Client: How does a binder grip a site where greasy leucines and aromatic rings sit among charged and polar side chains? The target is an HTH araC/xylS-type domain-containing protein from Gammaproteobacteria, and the binder is a helical minibinder.

Target sequence: MGKNFQHGFLDYPVYAFSENYPHGHVEDWHHHDRIQMIHTLSGVIRIQTDEGIWITPPGRGVWIPANKPHALLSSGGVKARGVFISPCARENLVNECRVIAIPALLRELMSSAMEIQTAIQPNSRNQRLLEMILDEIELLPTLAFNLPEPQSQKLKLLCQEVKANLSINWNLEDTADYLHMSSKTLARHFQKETGLHFSHWVRQAKLMQAMIDLAMNKPILNVALELGYDSPSAFSAMFKRETGMTPSGYACQFPTTQ

Starting binder: RRAARDAAAAVLANLQALEEAFEAARRDADDDDRDELGLRMYILRQHARRVERHSDRVEDSDDDDDVRYFRDAVRDFIKSARRFLRFARELRE

Folding the sequences together gives this model.
Amino acid sequence: MGKNFQHGFLDYPVYAFSENYPHGHVEDWHHHDRIQMIHTLSGVIRIQTDEGIWITPPGRGVWIPANKPHALLSSGGVKARGVFISPCARENLVNECRVIAIPALLRELMSSAMEIQTAIQPNSRNQRLLEMILDEIELLPTLAFNLPEPQSQKLKLLCQEVKANLSINWNLEDTADYLHMSSKTLARHFQKETGLHFSHWVRQAKLMQAMIDLAMNKPILNVALELGYDSPSAFSAMFKRETGMTPSGYACQFPTTQ
Amino acid sequence: RRAARDAAAAVLANLQALEEAFEAARRDADDDDRDELGLRMYILRQHARRVERHSDRVEDSDDDDDVRYFRDAVRDFIKSARRFLRFARELRE
Repeated sequence: MGKNFQHGFLDYPVYAFSENYPHGHVEDWHHHDRIQMIHTLSGVIRIQTDEGIWITPPGRGVWIPANKPHALLSSGGVKARGVFISPCARENLVNECRVIAIPALLRELMSSAMEIQTAIQPNSRNQRLLEMILDEIELLPTLAFNLPEPQSQKLKLLCQEVKANLSINWNLEDTADYLHMSSKTLARHFQKETGLHFSHWVRQAKLMQAMIDLAMNKPILNVALELGYDSPSAFSAMFKRETGMTPSGYACQFPTTQ
Repeated sequence: RRAARDAAAAVLANLQALEEAFEAARRDADDDDRDELGLRMYILRQHARRVERHSDRVEDSDDDDDVRYFRDAVRDFIKSARRFLRFARELRE
């Protein structure tokens, strides 16, 4: 699955990268021997792994461990930024996919690191800059904006249909009836395989789609309707509860492209 | 207003026909195909309920948003019905 990528221009345990992707850009399944932390200045990136889907809301990045197979999909025109990190750069680096915070200091350090074009000399400003990036990463809190996927075929089918039909009301009892299962059995298996209650999983699926749609500047009314909310107010309440932001506040962080 | 009521009635009539197709298709389907038929029929019923709910709102209001909600619910029902019928026909063949 996929090829090992080159480590970039610098022979150092961490280096910054910059990519610009058009809407709908896909990087097929691949892996590399460095950890990747990726965030966006504009647009939304969706990272797919065998364990689920991660997205890049504003102020956050996706952490992808070394040698983890993953695929990438861009929504909207994307300005992607980030770092590649040797897994041996520090002792306590996380070895699983996560959404992490990207505070203003870390964002500016990564932006400055993009300007490094020469070999890293011992005790240089550039070495201190790159080491500061690693220091800041070790102190980051983790955030849970992920959509875990089940392993069994029946639950995979269910999740596929939920994601394809976010406009309907998915509830555990009716869904269990159609799958010829008790509600208790469905709830237990779903939580065992995904780590989430079914209703929470559905809400997370809607939240992730909302973030993509708002980043593409879809009108808030259309987003609410396509996600099955009876009013923009109900949608806005859910969105603010889950993200801490109003839908309009979130959408304003993305330039209008259409 | 009368157009929304007529469209909602057509959705309900089509739902009845789809229920009959569902029962016919499930008789000969294996367990996995029955599960998929069941989920697709559940989705159809949910979109039909959305059509009914928004049809009631359009009757009470001339708000352009209510009309948009209704129109999208009808579109979703039609899309789901086409998916269901395609799947059910493939199973019988």

Consultant: It has to cover the nonpolar surface without burying charges that lack a partner. Initially, the binder's second helix lies across target Leu157, Leu158, Trp170, Tyr178 and Leu179, while its third helix reaches target Leu221 and Leu225. All the structures and outcomes here are computed, and none is measured.

Client: Each round mutates the parent sequence, meaning the best binder so far. What about Gly38 to Met, in the second helix, where the glycine just grazes target Tyr178?

Consultant: It ranks worse, and the binder can no longer be placed reliably. Glycine has no side chain, so methionine probably crowds a spot where the helix runs close to the target.

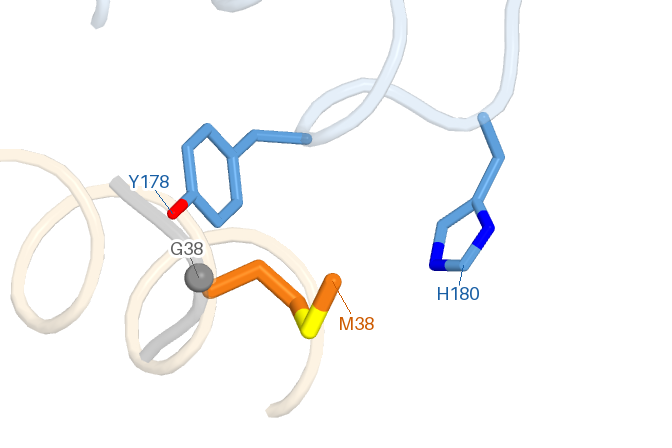
Gly38 to Met beside target Tyr178 and His180, with the old side chain gray, the new one orange and target residues blue. These views use one predicted model apiece and draw its polar contacts as dashes; the text goes by what most predictions agree on, which may be fewer bonds.

Client: Next is Leu39 to Asp. The leucine rests against target Leu157, Leu158 and Leu179.

Consultant: That is predicted to be damaging, and no dependable binding arrangement emerges. Aspartate would have to give up its water among leucines that offer nothing to its charge, which likely explains the loss.

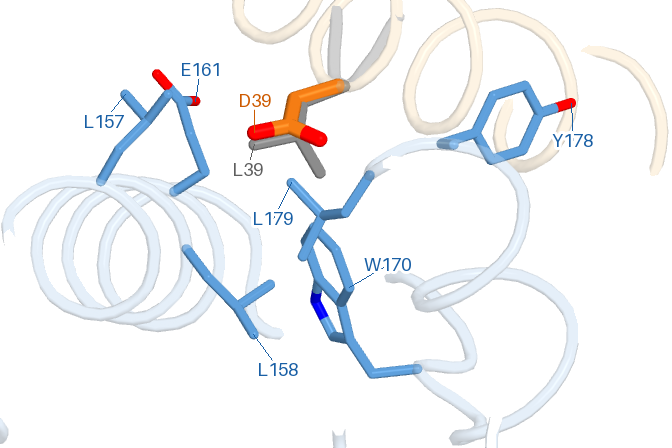
Leu39 to Asp, overlaid on the earlier design's pose, with target Leu157, Leu158, Trp170 and Leu179.

Client: And Leu39 to Lys, against those same leucines?

Consultant: It is inferior by the score, again with an uncertain placement. Since both signs of charge fare poorly, the pocket appears to favor a nonpolar occupant.

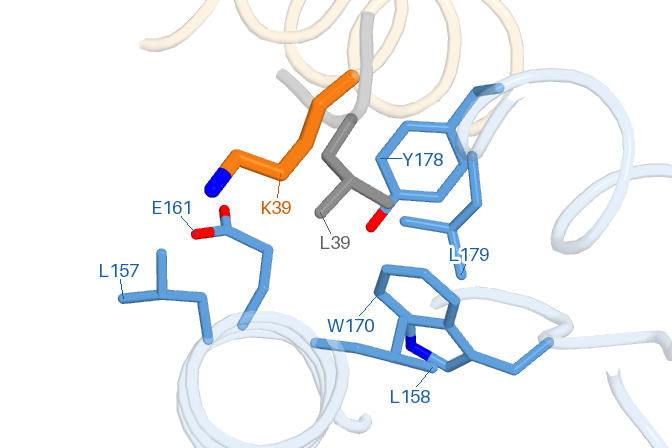
Leu39 to Lys among target Leu157, Leu158, Glu161 and Leu179.

Client: Now Leu39 to Gln, His47 to Ser and Asp76 to Glu. Leu39 sits among the target leucines, His47 touches target Ile168, and Asp76, in the third helix, hydrogen-bonds to target Ser167.

Consultant: The combination ranks lower, and its position on the target is unresolved. A polar amide in the leucine pocket is a natural suspect, but the other mutations may share the blame. The starting binder remains the parent sequence.

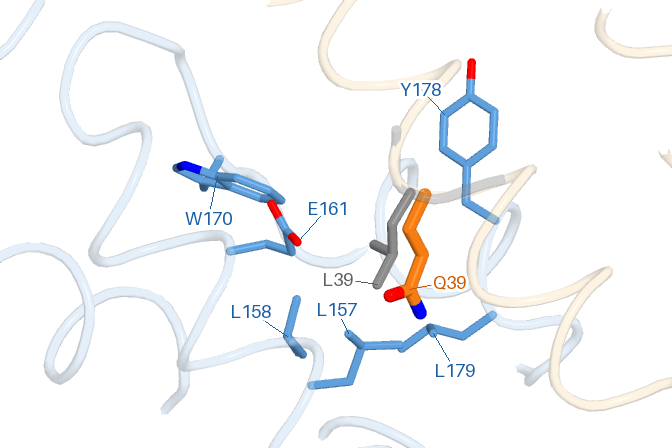
Leu39 to Gln, overlaid on the earlier design's pose, near target Leu157, Leu158 and Leu179.

Client: What of Arg34 to Ala? This second-helix arginine has no lasting contact with the target.

Consultant: It ranks better and is carried forward. Alanine makes no regular contact either, so the interface doesn't explain the gain. Its preference for helices might play a part.

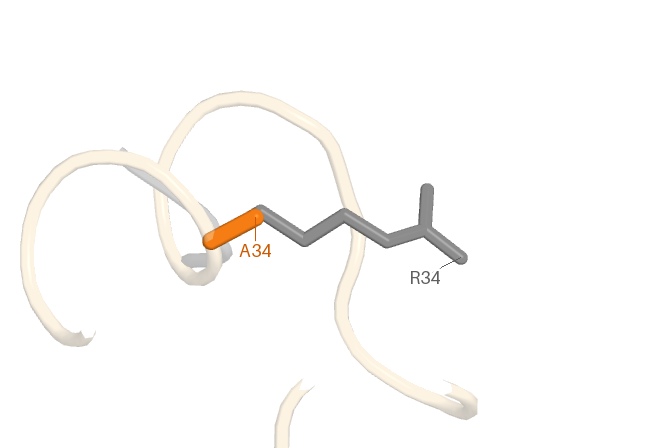
Arg34 to Ala, with no target residue near enough to draw.

Client: Take Asp35 to Ala with Ile43 to Val. Asp35 forms a salt bridge with target Lys154 and a hydrogen bond with target His180. Ile43 touches target Glu161, Asn165, Ile168 and Trp170.

Consultant: This pair is predicted to bind far more tightly and becomes the parent sequence. Ala35 meets target Leu179, and Val43 nestles against target Asn165 and Trp170. Binder Asp31 takes over the bridge to target Lys154, while binder His47 and Tyr69 gain hydrogen bonds to target Asn165 and the Leu221 backbone. Binder Glu36 also stops crowding the like charge of target Glu161. The smaller side chains may let the helix seat more comfortably, though neither can be credited alone.

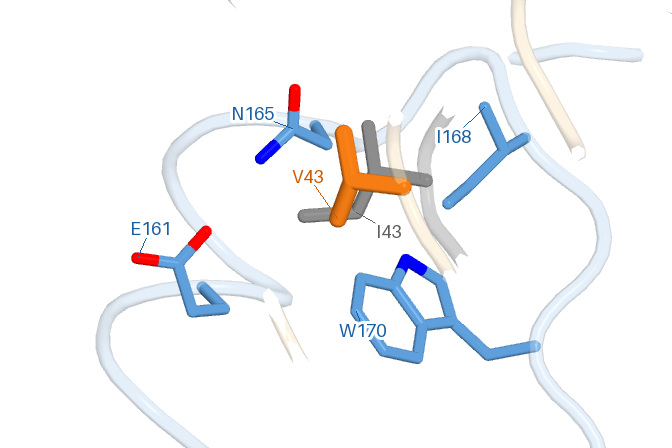
Ile43 to Val beside target Glu161, Asn165, Ile168 and Trp170.

Client: How about Phe22 to Tyr in the first helix and His54 to Met in the second? Neither old residue consistently reaches the target.

Consultant: The ranking is essentially unchanged, so the parent sequence stays. Tyr22 now touches target Tyr178, while Met54 remains out of contact. An added contact evidently need not bring a gain.

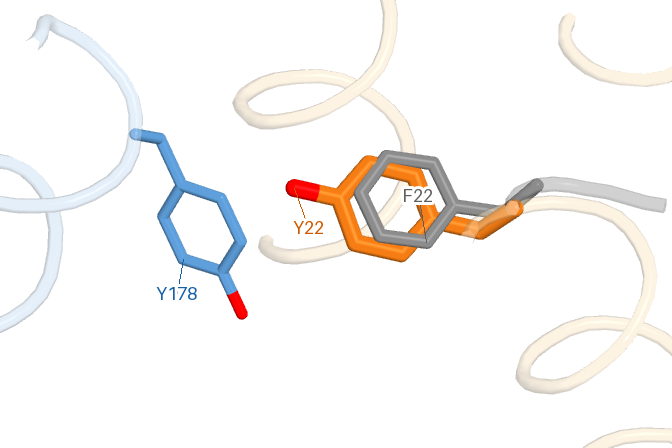
Phe22 to Tyr next to target Tyr178.

Client: Then Phe22 to Tyr with Glu36 to Thr and Met41 to Phe. Of the old residues, only Glu36 has a regular contact, with target Leu157.

Consultant: This set is superior by the score, and all three are kept. Tyr22 and Phe41 both lie against target Tyr178, and Thr36 brushes target Leu157. Binder Arg26 reaches target His180, although binder His47 and Arg50 lose their hydrogen bonds. Aromatic rings may suit the target's tyrosine, and removing an acid near target Glu161 could help. The previous round suggests that Tyr22 is not enough by itself.

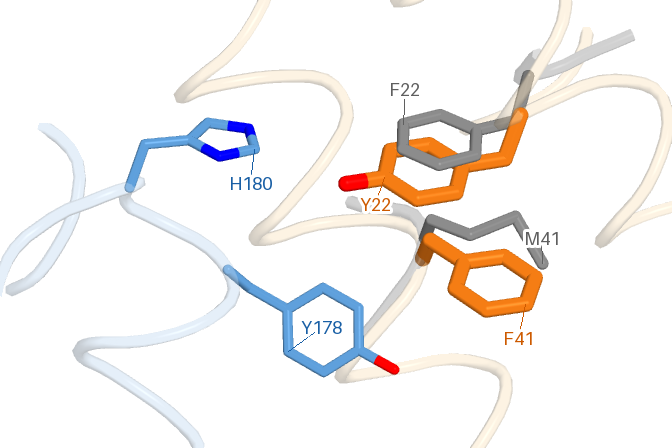
Phe22 to Tyr and Met41 to Phe, with target Tyr178 and His180.

Client: What happens with Ala35 to Gly and Ala48 to Gln? Ala35 now touches target Lys154, and Ala48 is out of contact.

Consultant: The design ranks far worse, and both are dropped. Gly35 only skims target Tyr178, Leu179 and His180, and Gln48 finds no partner. Binder Tyr22 and Arg26 lose their contacts, although His47 and Arg50 regain hydrogen bonds. Glycine may loosen the helix while removing a useful methyl group, but glutamine could also disturb the binder's fold.

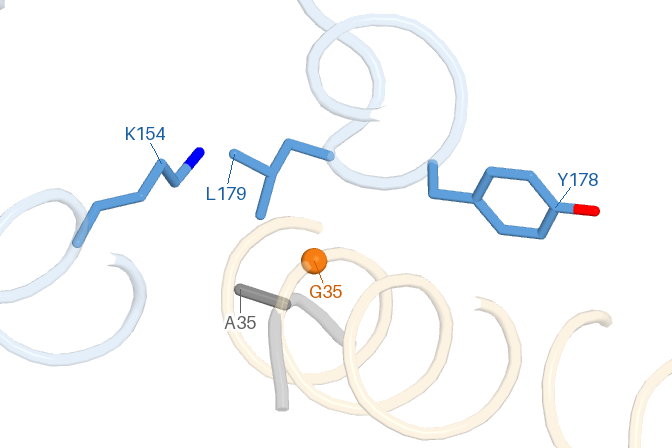
Ala35 to Gly near target Lys154, Tyr178 and Leu179.

Client: And Arg57 to Leu, where the second-helix arginine makes only glancing contact with target Asp230?

Consultant: It is predicted to be tolerated, with no gain to keep. Leucine doesn't engage the target, and the arginine's marginal contact was probably worth little.

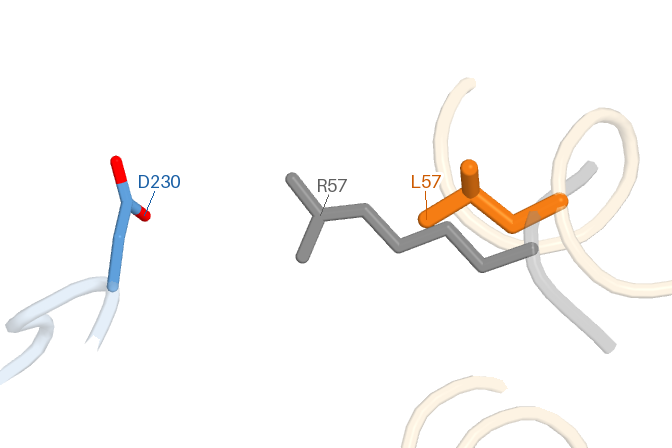
Arg57 to Leu near target Asp230.

Client: Consider Arg40 to Phe and Asp66 to Tyr. Arg40 has a salt bridge with target Glu161, while Asp66, in the third helix, has no regular partner.

Consultant: The pair ranks higher and joins the parent sequence. Phe40 lies against target Glu161, and Tyr66 lightly touches target Leu225. Binder His47 and Arg50 recover their hydrogen bonds to target Asn165 and Ser167. A ring covering the glutamate's nonpolar stem may be worth as much as an exposed salt bridge, though the two mutations can't be separated.

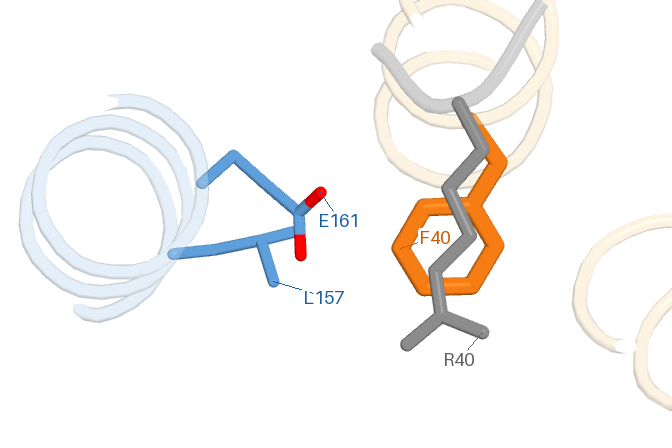
Arg40 to Phe beside target Leu157 and Glu161.

Client: What about Arg45 to Leu? That second-helix arginine hydrogen-bonds to target Tyr178.

Consultant: It ranks about level and isn't adopted. Leucine only grazes the tyrosine, so the hydrogen bond seems dispensable, perhaps because other binder side chains already surround that ring.

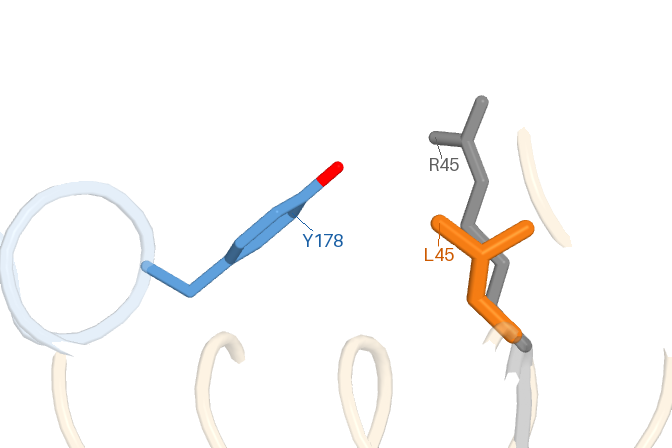
Arg45 to Leu beside target Tyr178.

Client: Next, Arg57 to Leu with Arg83 to Lys. Arg57 skims target Leu225 and Asp230, and Arg83, in the third helix, forms a salt bridge with target Glu161.

Consultant: There is no real change by the score, and the parent sequence stands. Leu57 again sits out of contact, while Lys83 preserves the bridge. Either positive side chain appears to serve there.

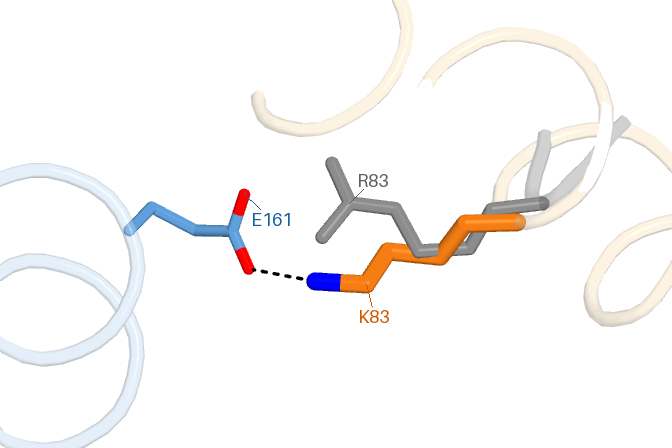
Arg83 to Lys facing target Glu161.

Client: And Leu15 to Ile, Asp65 to Arg and Arg83 to Lys? Leu15, in the first helix, is out of contact. In the third, Asp65 brushes target Asn222 and Arg83 pairs with target Glu161.

Consultant: These are predicted to be tolerated, but none is kept. Ile15 stays off the target, Arg65 leans on target Leu221, and Lys83 holds the bridge. Binder Tyr22 loses touch with target Tyr178, so small gains and losses may cancel.

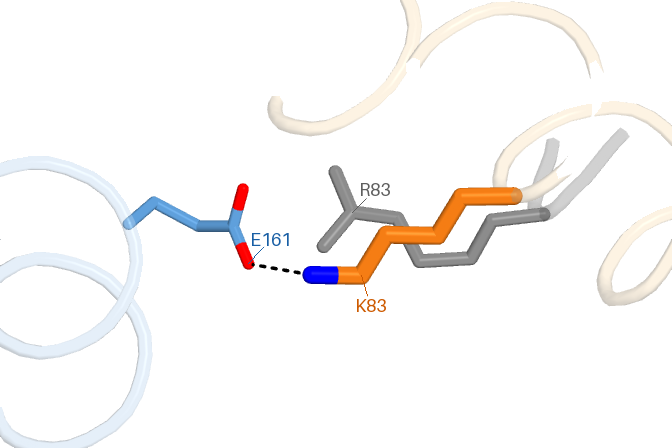
Arg83 to Lys with target Glu161.

Client: Now Leu39 to Met and Arg50 to Phe. Leu39 touches target Leu157, Leu158, Glu161, Trp170 and Leu179. Arg50 lies against target Ser167 and hydrogen-bonds to it.

Consultant: That variant is predicted to bind much more weakly and is set aside. Met39 stays in the pocket but misses target Trp170, and Phe50 doesn't engage the target. Binder Tyr69 also loses a hydrogen bond to target Asn222. Methionine may fit less snugly than branched leucine, and phenylalanine cannot replace arginine's hydrogen bond. Either or both could be responsible.

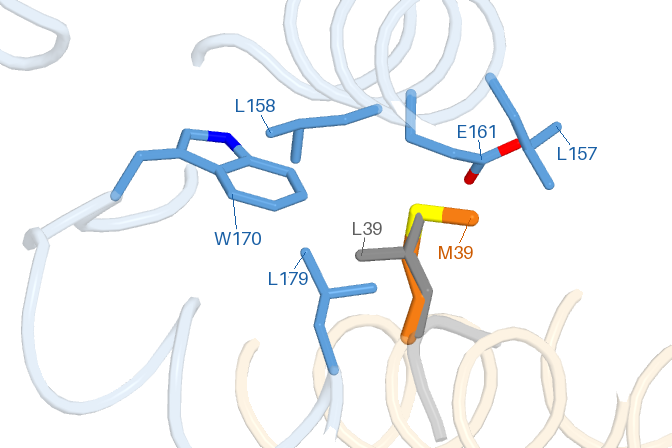
Leu39 to Met among target Leu157, Leu158, Glu161, Trp170 and Leu179.

Client: What about Arg26 to Glu and Arg53 to Lys? Arg26, in the first helix, touches target His180, and Arg53, in the second, grazes target Asp230.

Consultant: The ranking holds steady, so neither is retained. Glu26 adds a hydrogen bond to target His180, and Lys53 forms a salt bridge with target Asp230. At these edges, competition from water probably limits what such bonds contribute.

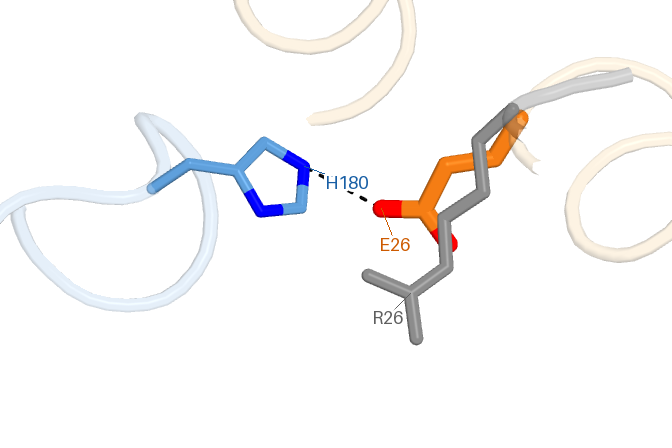
Arg26 to Glu beside target His180.

Client: Which design comes out best overall?

Consultant: The one combining Phe22 to Tyr, Arg34 to Ala, Asp35 to Ala, Glu36 to Thr, Arg40 to Phe, Met41 to Phe, Ile43 to Val and Asp66 to Tyr. It ranks far better than the start, and its interface is predicted with confidence.

Final binder: RRAARDAAAAVLANLQALEEAYEAARRDADDDDAATLGLFFYVLRQHARRVERHSDRVEDSDDDDYVRYFRDAVRDFIKSARRFLRFARELRE

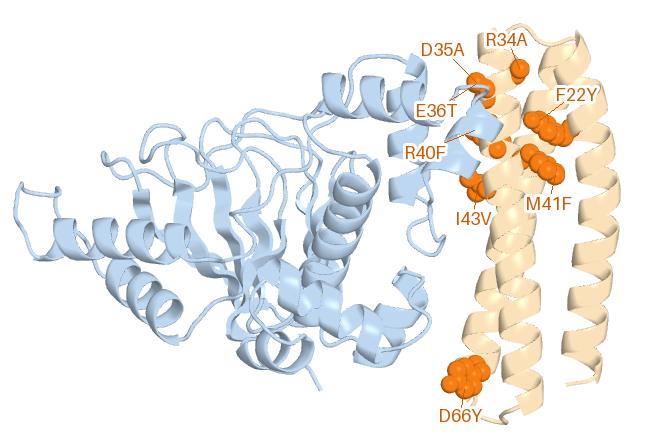
The final complex, with the target pale blue, the binder pale orange and side chains that differ from the start as orange spheres.

Client: So what does this target want from a binder?

Consultant: The predictions favor a close-fitting, largely nonpolar face on the second helix. Binder Leu39 anchors it among target Leu157, Leu158, Trp170 and Leu179. Around it they favor small residues, namely Gly38, Ala35 and Val43, along with aromatic rings: binder Tyr22, Phe41 and Tyr42 at target Tyr178, and binder Phe40 at target Glu161. Most of these arrive in groups or go unaltered, so their individual worth is uncertain.

Polar partners border that face, with binder Asp31 at target Lys154, His47 at target Asn165, Arg50 at target Ser167, and arginine or lysine at binder position 83 facing target Glu161. Binder positions 26, 45, 53 and 57 look permissive, and extra polar bonds at the rim bring no evident gain.

The predictions argue most directly against charge at binder position 39 and bulk at 38. Less certainly, since these come from combined mutations, they disfavor glutamine or methionine at 39, glycine at 35 and phenylalanine at 50.